The target is chromophore lyase CpcS/CpeS 1 from Paulinella chromatophora.

Target sequence: MYGYPVTTVFPPVSIEDFLSLSIGHWISLRSQFKCSSIDDNWHSSERGDIKLALGPSDNSNTRNLAISMGSQYAMKLEFFLDGRLQSENCIIGTWQIWPDGSLELSYHDANGNEQCERIWFMKTNLRLRSTVAFNQDGTLRQASFCSEIRRVTKHKL

Starting nanobody binder, numbered sequentially along the chain: EVQLVESGGGVVQPGGSLRLSCAASGFTFRRSDMSWVRQAPGKGPEWVSYISDDGSETRYADSVKGRFTISRDNSKNTLYLQMNSLRPEDTALYYCAKPEQYFGVMLYDLSSQGTLVTVSS

Structure prediction before any mutation:
Amino acid sequence: MYGYPVTTVFPPVSIEDFLSLSIGHWISLRSQFKCSSIDDNWHSSERGDIKLALGPSDNSNTRNLAISMGSQYAMKLEFFLDGRLQSENCIIGTWQIWPDGSLELSYHDANGNEQCERIWFMKTNLRLRSTVAFNQDGTLRQASFCSEIRRVTKHKL
Amino acid sequence: EVQLVESGGGVVQPGGSLRLSCAASGFTFRRSDMSWVRQAPGKGPEWVSYISDDGSETRYADSVKGRFTISRDNSKNTLYLQMNSLRPEDTALYYCAKPEQYFGVMLYDLSSQGTLVTVSS
């Protein structure tokens, strides 16, 4: 057993502790609101099964997260210690840890739309996520709220 | 349970055309954005194209822009990819997928069978 200190204060207050606590299989329940207003079809709810693992990240000033959903392939997200956030060898934005232990991500997607995400651990096995996306002209495009519950093995509890 | 079944792949010569289809069930298709993703032999998955839930917004990877056209028929719960001017580098297993954004990355469930496109002379 490595990578998870026994005496870690909750909630995590460093990127290392935040990512280490994030490892596992998560059930993600998302409520999503689109601000396109052609009809009243602005709300949806979705369920995801997300796997998070640590990627290799020694000696390079990064901490890496491997993220997958339902498939065998994983996307890598790299957290530079200077606050830069990288995916697919491209800097996509920034991250920071707030004094309450939450992780903030601010990034641009492939279409140039700005997104801001904030993630809280409410308990070791429960976290909340908010995401707000903006159009290139700065108007609100979409918002979502997500609860994430860790799957735990029955044999350990 | 989300189920996506791809079809329409085959063997075609360079410069040829194919039309892929994806039958969707287990979710409200008309309320979901959709994407095509492909995986060439020995490579990781590559995003190909995106279409919004009402079809009003489409996007393409630079490698396929101008040659591929994504479309959807919400009354038939079906997603399409028209592929023209095919090249050997388009050879791949093609998947349709509901895109999910997570931690600033786009995720796709590629556990379906996919449909194989082979472009060879």

All structures and binding outcomes here are computed predictions, and none is measured in an experiment.

## Variant 1

Binder Leu110 only grazes target Ser71. What does Leu110Asn do?

Prediction: The predicted effect is negative, so the starting design stays. The variant has no reliable pose, and so faint a contact does not explain the loss.

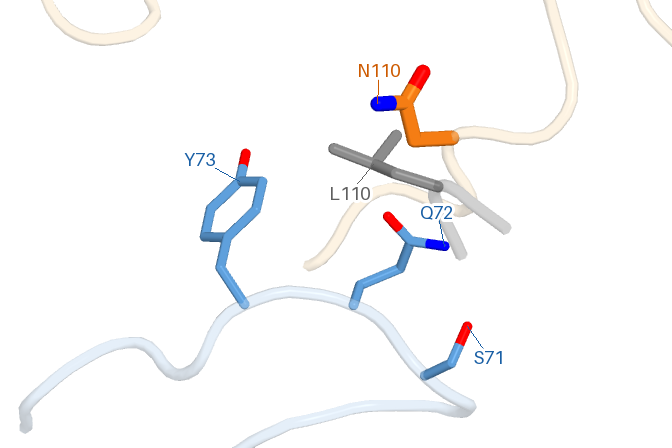
Leu110Asn near target Ser71, Gln72 and Tyr73, with the old side chain gray, the new one orange and target residues blue. Here and below, any dashes link polar atoms that lie close in one sampled model; only those that persist from model to model count as bonds in the text.

## Variant 2

Binder Gly104 brushes target Ile92, Tyr107 and Glu117, while binder Asp109 rests on target Gly70. How do Gly104Ile and Asp109Tyr fare together?

Prediction: Predicted affinity falls sharply, and neither is kept. The binder cannot be placed with confidence. Either larger side chain might crowd the interface.

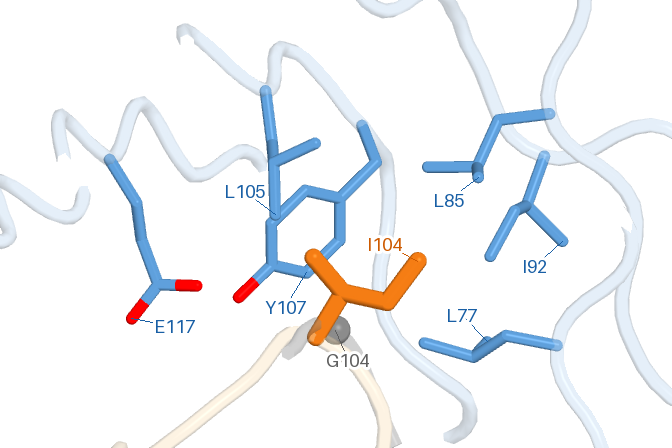
Gly104Ile among target Ile92, Tyr107 and Glu117.

## Variant 3

Binder Arg31 hydrogen-bonds to target Asn41, and binder Asp53 forms a salt bridge with target Lys34. What follows from Arg31Gln with Asp53Gln?

Prediction: The pair is computed to be unfavorable and is dropped. Gln31 hardly reaches the target, and Gln53 bonds to the backbone of target Asn41. That neutral contact may be a poor substitute for the salt bridge, though either mutation could be responsible.

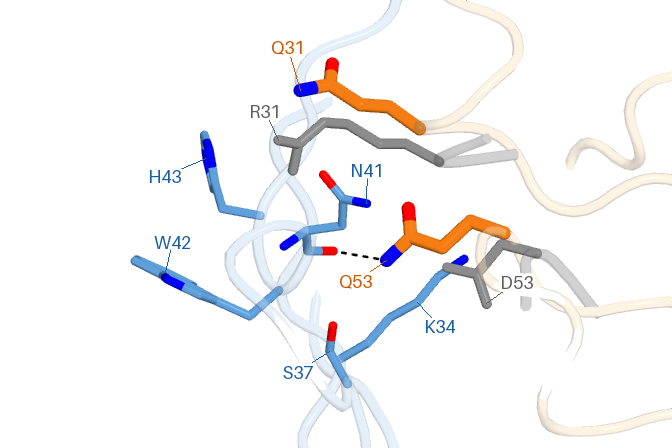
Arg31Gln and Asp53Gln near target Lys34 and Asn41.

## Variant 4

Binder Gln101 lies against target Tyr107 and hydrogen-bonds to target Tyr107, Gln115 and, through its backbone, Arg30. What does Gln101Ser change?

Prediction: There is a predicted loss, so Gln101 stays. Serine keeps the hydrogen bonds but not the packing on target Tyr107, and several nearby hydrophobic contacts disappear. Hydrogen bonding alone seems insufficient here.

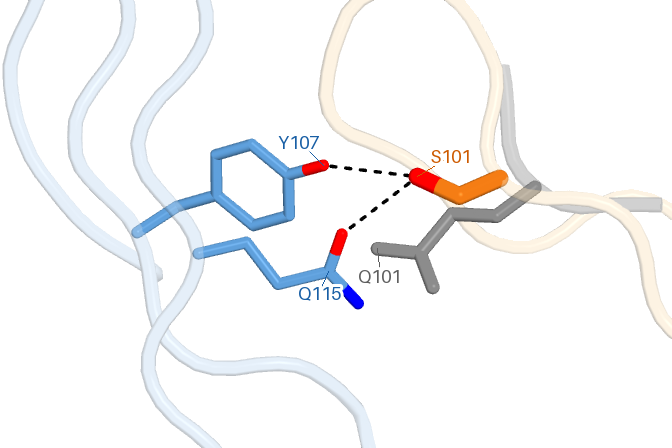
Gln101Ser beside target Tyr107 and Gln115.

## Variant 5

Binder Arg31 bonds to target Asn41, and binder Asp109 sits against target Gly70. What happens with Arg31Tyr and Asp109Ile?

Prediction: The predicted effect is strongly negative, and both are discarded. No dependable pose emerges. Variant 2 also replaces binder Asp109, hinting that bulky, uncharged residues fit poorly there, but neither variant isolates it.

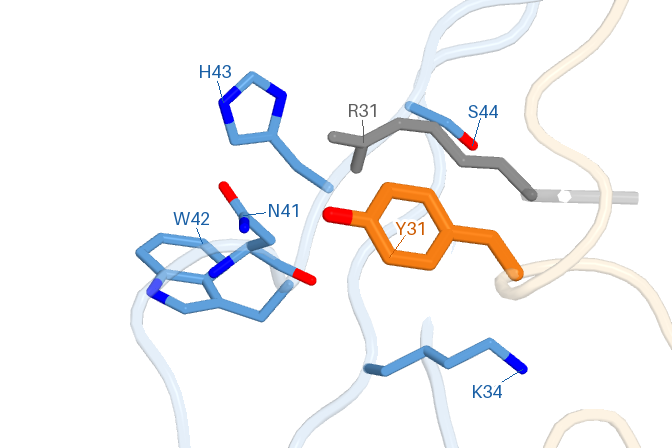
Arg31Tyr near target Asn41, Trp42 and His43.

## Variant 6

Binder Ser32 has no steady target contact, while Gln101 bonds to target Arg30, Tyr107 and Gln115. How does Ser32Tyr with Gln101Thr compare?

Prediction: Predicted affinity falls, and the starting design stands. Tyr32 gains a hydrogen bond to target Glu46, while Thr101 still touches target Tyr107 but no longer bonds to it. Threonine's shorter reach may contribute, though the two mutations cannot be separated.

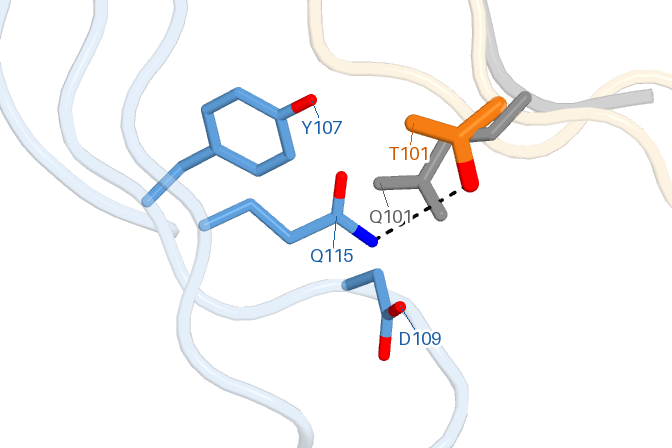
Gln101Thr beside target Tyr107, Asp109 and Gln115.

## Variant 7

Binder Gln101 both packs against and bonds to target Tyr107. What is the effect of Gln101Phe?

Prediction: It is computed to be unfavorable and is not kept. The pose is uncertain. Together with serine and threonine, this suggests that the site suits glutamine's combination of length and polarity.

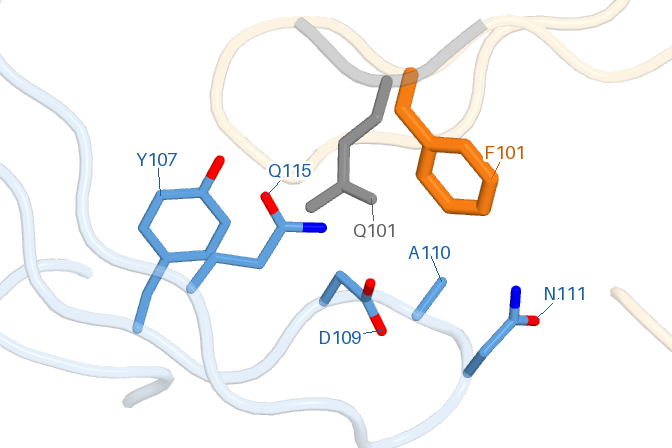
Gln101Phe near target Tyr107, Asn111 and Gln115.

## Variant 8

Binder Glu100 touches target Met69 and lies close to target Glu46. What does Glu100Tyr do?

Prediction: Predicted affinity rises, making this the best design so far. Tyr100 packs against target Arg30, Glu46, Arg47, Gly48, Ile50 and Met69. The likely benefit is twofold: repulsion between two acids disappears, and a broad ring covers more surface.

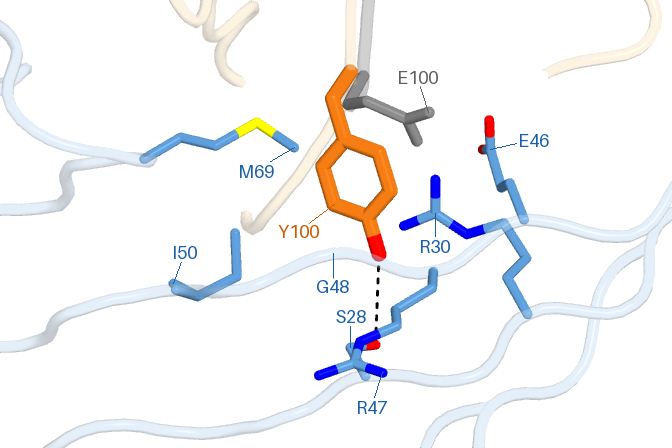
Glu100Tyr among target Arg30, Glu46, Ile50 and Met69.

## Variant 9

Binder Tyr100 now covers that patch, including the acidic target Glu46. How does Tyr100Lys fare?

Prediction: The predicted loss is large, so tyrosine stays. Lys100 forms a salt bridge with target Glu46 and still touches Met69, but gives up the remaining packing. Neighboring binder Gln101 also loses hydrogen bonds. A complementary charge apparently cannot replace the ring.

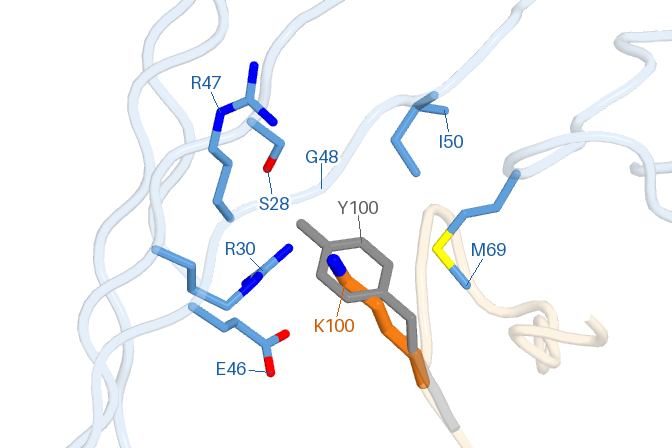
Tyr100Lys near target Glu46 and Met69.

## Variant 10

Binder Arg31 rests on target Asn41, and binder Tyr50 makes no lasting target contact. What comes of Arg31Met with Tyr50Asp?

Prediction: A slight predicted gain carries both into the best design so far. Met31 lies along target Asn41, His43 and Ser44, and its backbone bonds to target Lys34. Asp50 finds no steady partner. The added packing may help, but neither mutation can be credited alone.

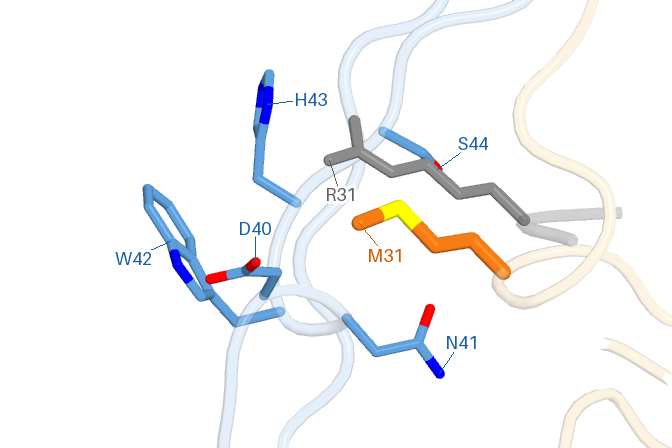
Arg31Met beside target Asn41, His43 and Ser44.

## Variant 11

Binder Met31 contacts the target's Asn41 loop, while Tyr100 covers the patch around target Gly48 and bonds to target Ser28. What if Met31Arg and Tyr100Glu restore the original residues?

Prediction: Predicted affinity falls steeply, and both are rejected. Arg31 bonds to target Asn41 and His43. Glu100 forms a salt bridge with target Arg30, but loses most of the packing and again approaches target Glu46. Given variant 8, position 100 is the likelier cause.

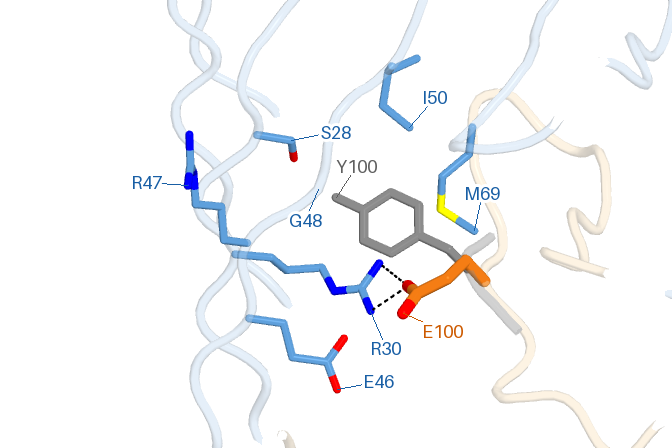
Tyr100Glu among target Ser28, Arg30 and Glu46.

## Variant 12

Binder Phe103 nestles among target Leu65, Ile67, Leu77, Phe79, Leu105 and Ile119. What does Phe103Gly do?

Prediction: The predicted effect is slightly positive, and this becomes the best design so far. Gly103 only skims the pocket, so the contacts do not explain the result. Glycine may let the loop adopt a less strained shape.

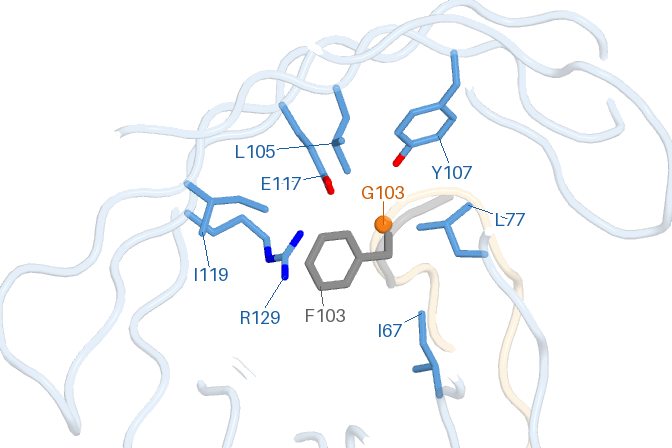
Phe103Gly among target Ile67, Leu77, Leu105 and Ile119.

## Variant 13

Binder Met31 now lies against target Asn41, Trp42, His43 and Ser44. What does Met31Arg do alone?

Prediction: Predicted affinity is about unchanged, and Met31 stays. Arg31 instead bonds to the backbones of target Asp40 and His43. This stretch seems to accept either packing or hydrogen bonding, which cautions against crediting methionine for variant 10.

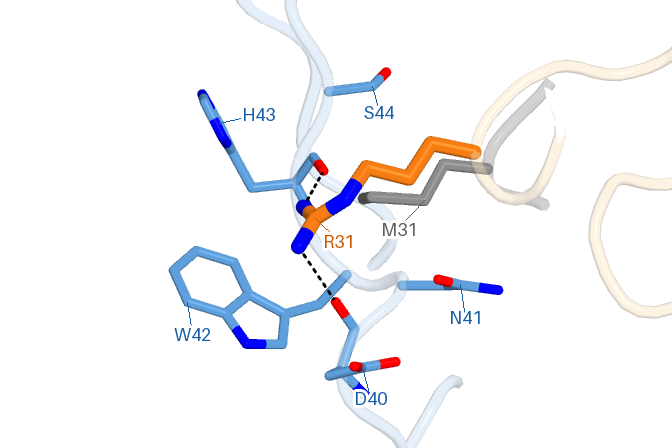
Met31Arg beside target Asp40, Asn41 and His43.

## Variant 14

Binder Met31 touches that same stretch, and Val105 sits against target Ile67, Met75 and Leu77. What happens when Val105Ala accompanies Met31Arg?

Prediction: The pair brings a predicted loss and is dropped. Arg31 bonds to target Asn41 and His43, while Ala105 scarcely reaches valine's partners. Since Met31Arg alone is neutral, the smaller side chain at 105 is the probable cause.

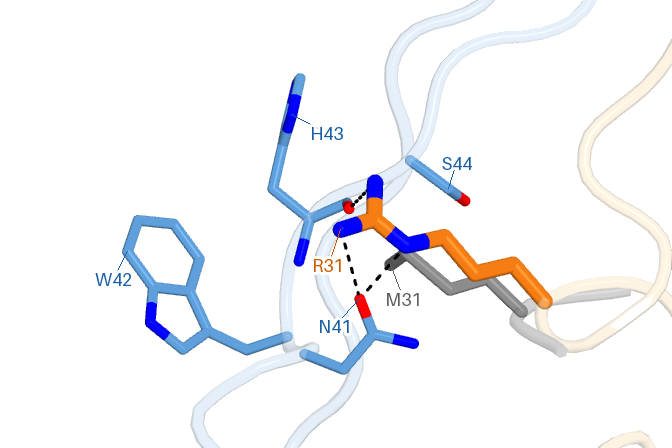
Met31Arg near target Asn41, His43 and Ser44.

## Variant 15

Binder Tyr100 bonds to target Ser28 and covers the adjoining patch, while Gly103 lightly touches the pocket around target Leu105. How do Tyr100Trp and Gly103Gln fare?

Prediction: The predicted effect is roughly neutral, so neither is adopted. Trp100 keeps most of the packing and bonds to target Glu46. Gln103 touches target Leu105 and Ile119 and bonds to target Arg127 and Arg129, but binder Asp53 loses its salt bridge. Both mutations may be tolerated, or their effects may cancel.

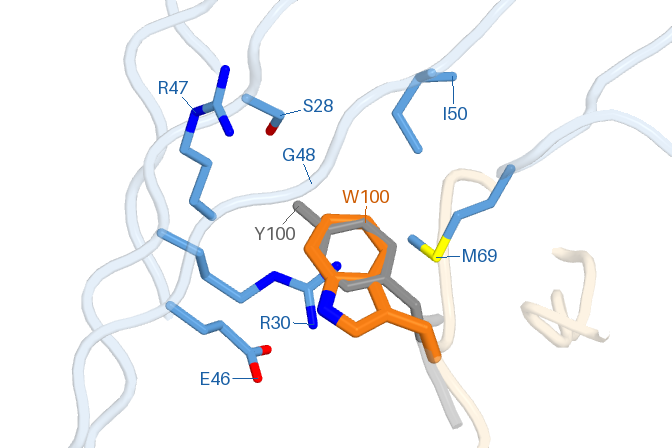
Tyr100Trp among target Arg30, Glu46, Ile50 and Met69.

## The final design

The best design overall is variant 12, carrying Arg31Met, Tyr50Asp, Glu100Tyr and Phe103Gly. Its predicted gain over the start is large, and its interface is modelled with moderate confidence.

Final sequence: EVQLVESGGGVVQPGGSLRLSCAASGFTFRMSDMSWVRQAPGKGPEWVSDISDDGSETRYADSVKGRFTISRDNSKNTLYLQMNSLRPEDTALYYCAKPYQYGGVMLYDLSSQGTLVTVSS

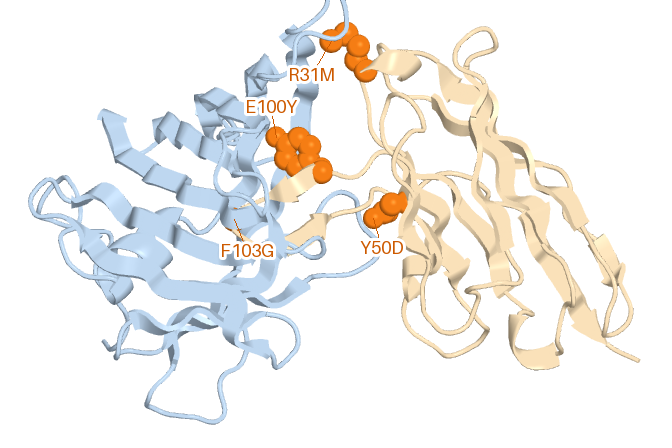
The final complex, with the target pale blue, the binder pale orange and side chains that differ from the start as orange spheres.

## What this target wants

The predictions favor an interface built on binder positions 100 to 107. The clearest preference is an aromatic ring at 100, spanning target Arg30, Glu46, Ile50 and Met69. They also favor glutamine at 101 and, probably, valine's hydrophobic bulk at 105. Position 103 needs no large side chain, and 31 accepts methionine or arginine.

Other modelled contacts are untested by mutation. Binder Tyr102 bonds to target Arg127, Arg129 and Glu148, and binder Leu107 lies against target Ile67, Met69 and Met75. Binder Glu57 and Lys98 form salt bridges with target Arg141 and Glu46, respectively.

The predictions disfavor either charge at binder position 100, serine, threonine or phenylalanine at 101, and asparagine at 110. On the weaker evidence of paired mutations, they also argue against replacing binder Asp53 or adding hydrophobic bulk at 104 and 109.